Student: The target is an Immunity 53 family protein from Fibrella.

Target sequence: MNELQSTLQWISDWFKVNCDGDWEHENQIMIQTISNPGWLLTVDLSDTTLENIEREETFDNSETDWYFYTISEKKFTGSGDLSKLPSLLYAFQENALLSQE

Starting binder sequence: DGFSKKVRDLLREFIALARELKGAKDPAEIERVRKELRVTYRILVAFAELEGRYELAFRANSAHHGLSALVEAGRPGDFDEAVIDDLERYLRAN

Tutor: All structures and outcomes here are computed rather than measured, with each substitution judged by how a predicted interface responds.

Student: What does E49G do to the starting binder?

Tutor: Predicted binding is greatly reduced. E49, in the binder's second helix, lies against target I34 and hydrogen bonds to target S35, including its backbone. Glycine gives all of that up and only grazes target Q32. Having no side chain, it leaves I34 uncovered and may also loosen the helix, so the hydrogen bonds need not be the cause. The starting design remains the incumbent.

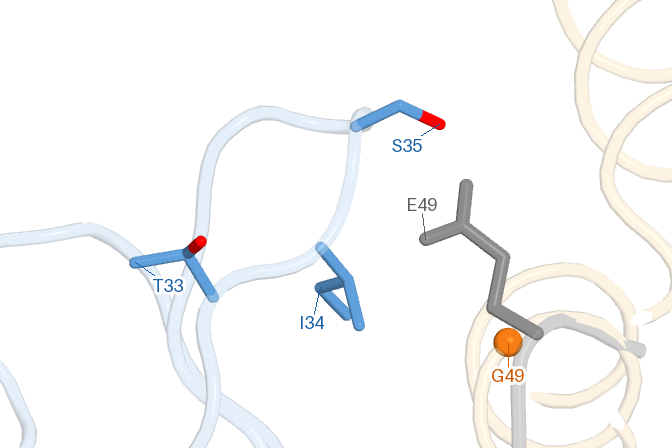
E49G is shown beside target T33, I34 and S35, with the old side chain in gray, the new one in orange and target residues in blue. Each close-up shows one of several predicted models, with close polar atoms joined by dashes; only those that persist from model to model count as bonds in the text.

Student: What about Y41L, in the same helix?

Tutor: Predicted binding is unchanged. The tyrosine only brushes target N36, and leucine makes no consistent contact with the target. There seems to be little to lose here, and the incumbent keeps Y41.

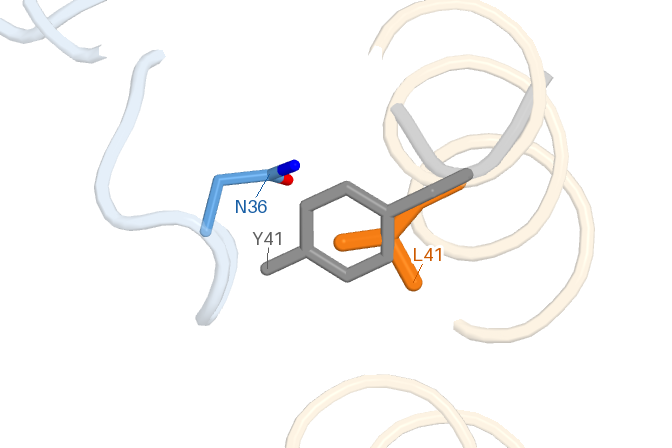
Y41L is shown with target N36.

Student: How does I43K fare?

Tutor: This mutant is predicted to bind better. Isoleucine rests against F68 on a target strand. Lysine keeps that contact while adding a salt bridge to target E56 and a hydrogen bond to target T58. It probably suits the spot because its hydrocarbon stem can cover an aromatic ring while its charged tip reaches polar neighbors. Binder R34 also gains a salt bridge to target E63. I43K becomes the incumbent.

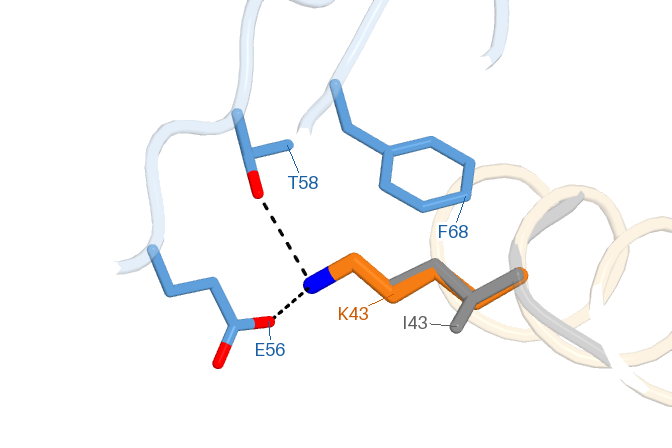
I43K is shown with target E56, T58 and F68.

Student: And R42T on that background?

Tutor: The calculation is indifferent to it. Binder R42 forms a salt bridge with target D60, hydrogen bonds to the backbone of target S62 and E63, and leans on target W66. Threonine retains only the W66 contact. Around target E63, binder R34 and R38 lose their salt bridges while binder H64 gains a hydrogen bond. The arginine's polar network looks valuable but is apparently dispensable. The incumbent stands.

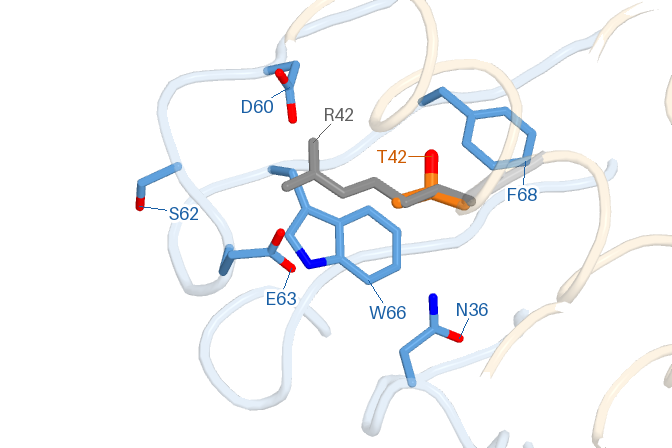
R42T is shown with target N36, D60, S62, E63, W66 and F68.

Student: What happens with R38L, a helical turn earlier?

Tutor: It is predicted to impair binding. Binder R38 makes salt bridges with target D60 and E63 and lies against S62. Leucine merely touches E63. The likely cost is putting a nonpolar group where a positive charge complemented an acidic patch. R38 stays.

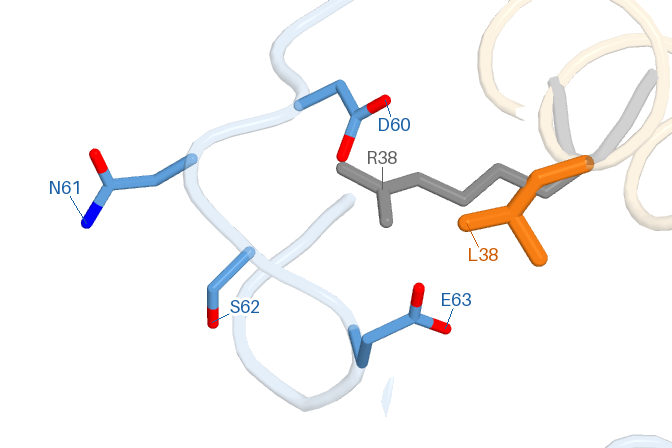
R38L is shown with target D60, N61, S62 and E63.

Student: What does H64Y do in the binder's third helix?

Tutor: The modelled interface is no better or worse. Histidine scarcely reaches target E63, whereas tyrosine rests against it and forms a hydrogen bond. Meanwhile binder R34 loses its salt bridge to that glutamate, so one partner may simply replace another. The substitution is not kept.

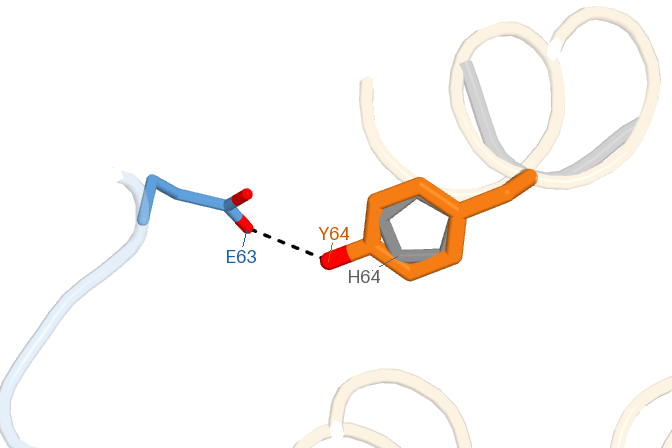
H64Y is shown with target E63.

Student: How about R42N?

Tutor: Predicted binding is improved. Asparagine gives up the arginine's links to target D60, S62 and E63, stays against W66, and forms a hydrogen bond with N36 in a target loop. As with threonine, binder H64 gains a hydrogen bond to target E63 while R34 and R38 lose their salt bridges to it. The N36 bond is what separates the two mutants, which suggests that a short amide has the right reach for this partner. The incumbent is now R42N/I43K.

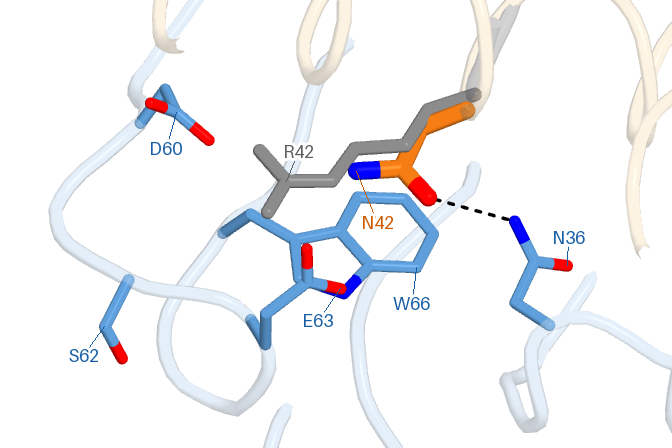
R42N is shown with target N36, D60, S62, E63 and W66.

Student: What comes of L50E, toward the end of the second helix?

Tutor: Predicted binding stays level. Leucine sits against the target's strand residues L40 and T42. Glutamate preserves those contacts and adds a salt bridge to target K75. A new ion pair may only repay the cost of drawing a charge partly out of water. The incumbent keeps L50.

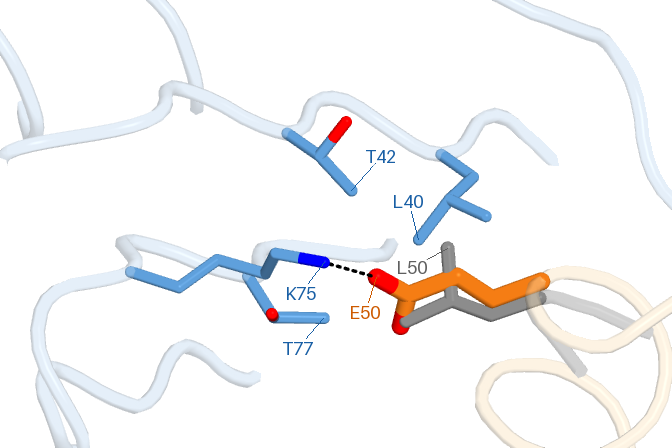
L50E is shown with target L40, T42, K75 and T77.

Student: And H64Y, now that the binder has N42?

Tutor: It is neither favored nor disfavored by the calculation. In this incumbent, histidine already hydrogen bonds to target E63. Tyrosine does the same with more surface contact, which seems to add little. H64 remains.

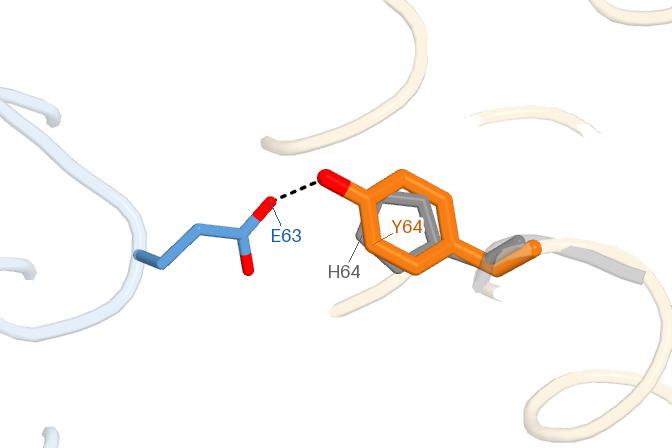
H64Y is shown on the R42N/I43K background with target E63.

Student: What is the effect of V39I?

Tutor: The mutant is predicted to bind about as well as the incumbent. Binder V39 nestles against target T58 and D60, and so does isoleucine. Both branch at the beta carbon, so they plausibly present a similar shape near the helix backbone. The extra methyl group brings no evident gain, and V39 is retained.

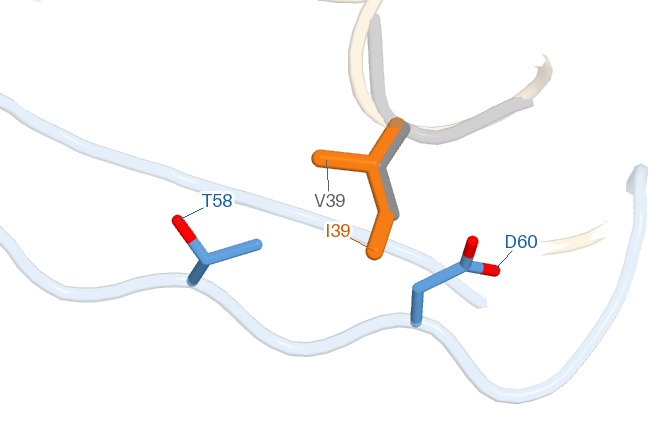
V39I is shown with target T58 and D60.

Student: What does R38L do in the present incumbent?

Tutor: The modelled interface deteriorates sharply. Here R38 has a salt bridge to target D60 and lies along S62 and E63. Leucine touches all of these residues but cannot pair with a charge. With R42 already replaced, this removes the remaining salt bridge to D60, which may explain why the penalty is larger than before. The incumbent holds on to R38.

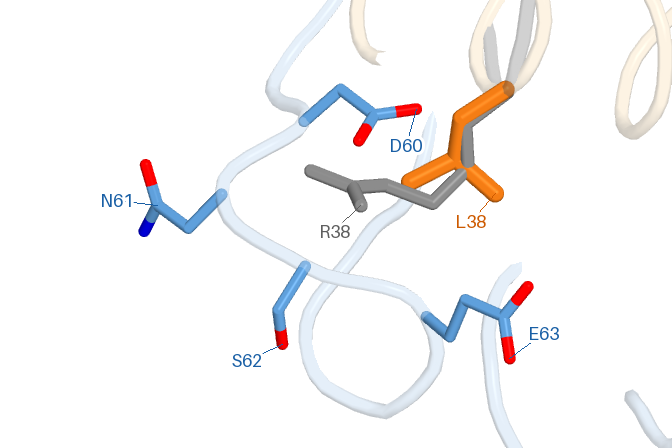
R38L is shown on the R42N/I43K background with target D60, N61, S62 and E63.

Student: How does the larger ring of F47W fare?

Tutor: Predicted binding is essentially the same. Binder F47 lies against F68 and T77 on the target's strands, and tryptophan extends that contact to T70. There appears to be room for the bulk but no reward for it, so F47 stays.

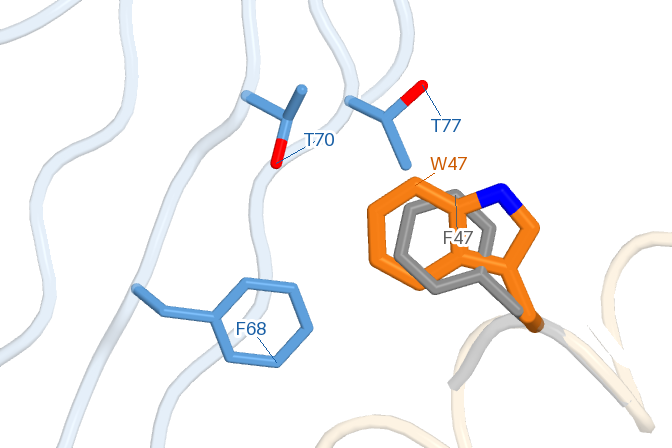
F47W is shown with target F68, T70 and T77.

Student: What about E49V?

Tutor: It makes no appreciable difference to predicted binding. Valine loses the glutamate's hydrogen bonds to target S35 but still covers I34. Although the background differs from that of the glycine mutant, this suggests that contact with I34 matters more than those bonds. The incumbent is unaltered.

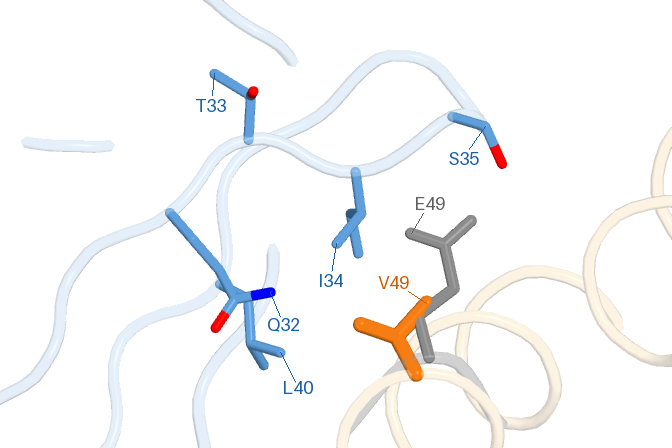
E49V is shown with target Q32, T33, I34, S35 and L40.

Student: And reversing a charge with K35D?

Tutor: The calculation shows no preference. Binder K35, early in the second helix, touches target D60 and hydrogen bonds to its backbone. Aspartate loses this and places a negative charge near D60. Some repulsion would be expected, and the contacts do not explain the lack of a penalty. K35 is kept.

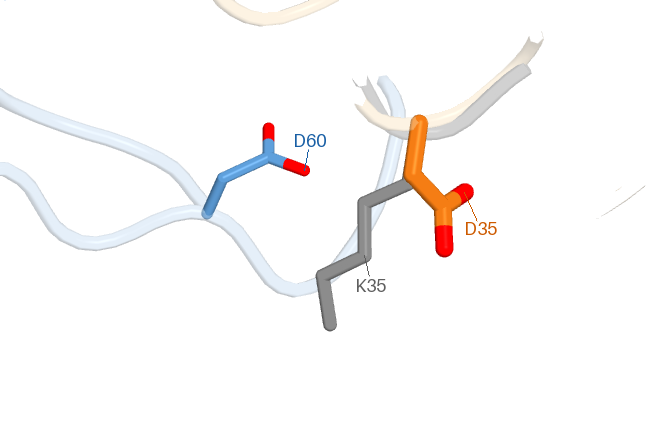
K35D is shown with target D60.

Student: What does F47L do?

Tutor: The modelled interface holds steady. Leucine loses the ring's contact with target F68 and only skims T77, while binder V39 slips away from target T58. Elsewhere, binder Y41 hydrogen bonds to the backbone of target N36, and the backbone of binder N42 also bonds to N36. These gains may offset the losses, and an aromatic ring seems optional here. The incumbent keeps F47.

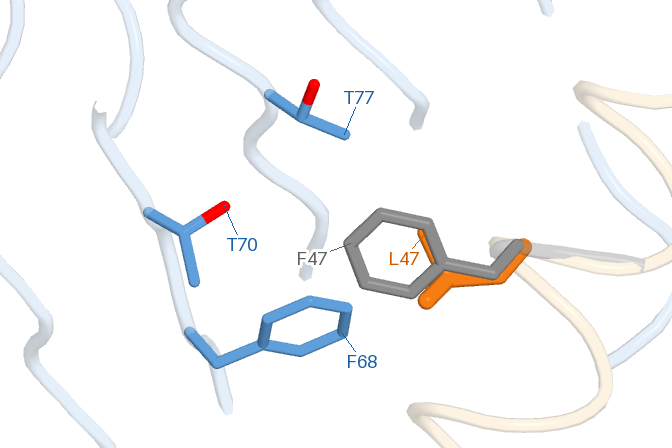
F47L is shown with target F68, T70 and T77.

Student: How does E49A turn out?

Tutor: Predicted binding is unchanged. Alanine cannot make the glutamate's hydrogen bonds to target S35, yet it still touches I34. Binder V45 joins it there, while binder L50 loses contact with target L40 and T42. Even a methyl group appears sufficient at position 49. Glycine's large penalty could therefore reflect lost I34 contact, greater backbone flexibility, or both. E49 stays in the incumbent.

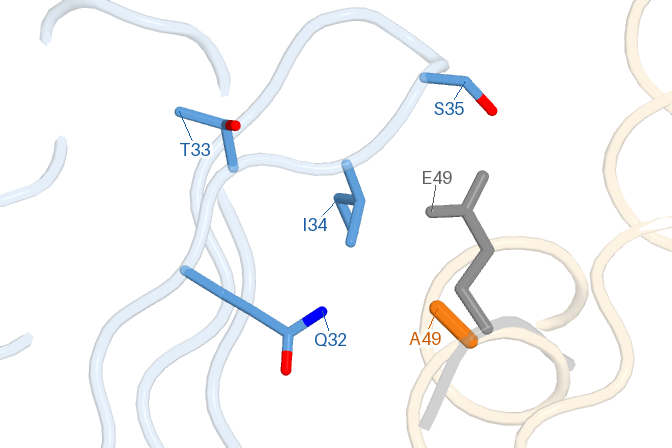
E49A is shown with target Q32, T33, I34 and S35.

Student: And V39L?

Tutor: This mutant is predicted to bind worse. Valine contacts both target T58 and D60, but leucine keeps only T58, and binder K43 loses its hydrogen bond to that threonine. Isoleucine has the same mass and is tolerated, so shape is the likelier cause. Leucine branches farther from the backbone and may disturb the neighboring lysine. The substitution is dropped.

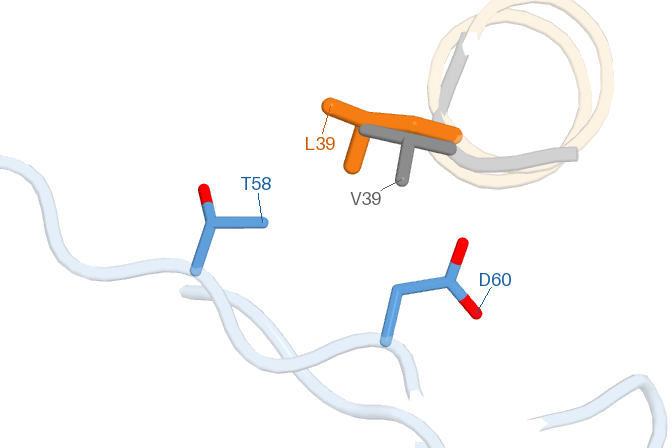
V39L is shown with target T58 and D60.

Student: Which design comes out best overall?

Tutor: R42N/I43K, which is predicted to bind far better than the starting design and has a confidently modelled interface.

Final binder sequence: DGFSKKVRDLLREFIALARELKGAKDPAEIERVRKELRVTYNKLVAFAELEGRYELAFRANSAHHGLSALVEAGRPGDFDEAVIDDLERYLRAN

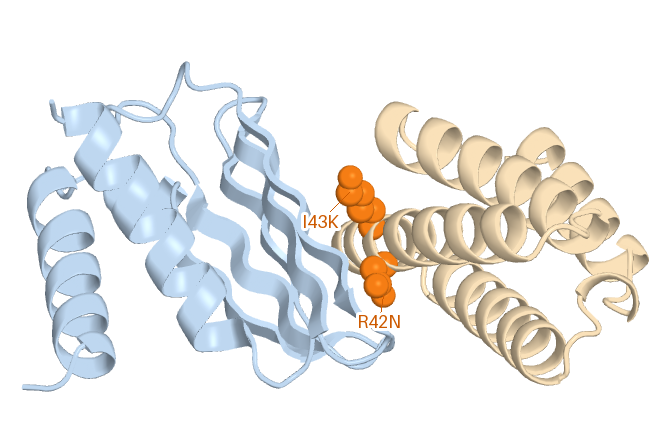
The whole final complex is shown with the target in pale blue, the binder in pale orange and the side chains that differ from the start as orange spheres.

Student: So what does this target want from a binder?

Tutor: The predictions favor a helix laid across the target's strands and adjoining loops, with binder positions 38, 39, 42 and 43 most clearly shaping the result. They favor arginine at 38 to pair with target D60, and a beta-branched valine or isoleucine at 39 against target T58 and D60. At 42, asparagine does best, reaching target N36 while touching W66. At 43, lysine covers target F68 and engages E56 and T58.

Position 49 appears to need a side chain against target I34, though glutamate, valine and alanine all serve. Binder V45, A46 and N61 also contact the target, but their preferences are untested. Positions 35, 41, 47, 50 and 64 tolerate the substitutions tried, and extra contacts there bring no predicted gain. The calculations argue against leucine at 38 or 39 and against glycine at 49.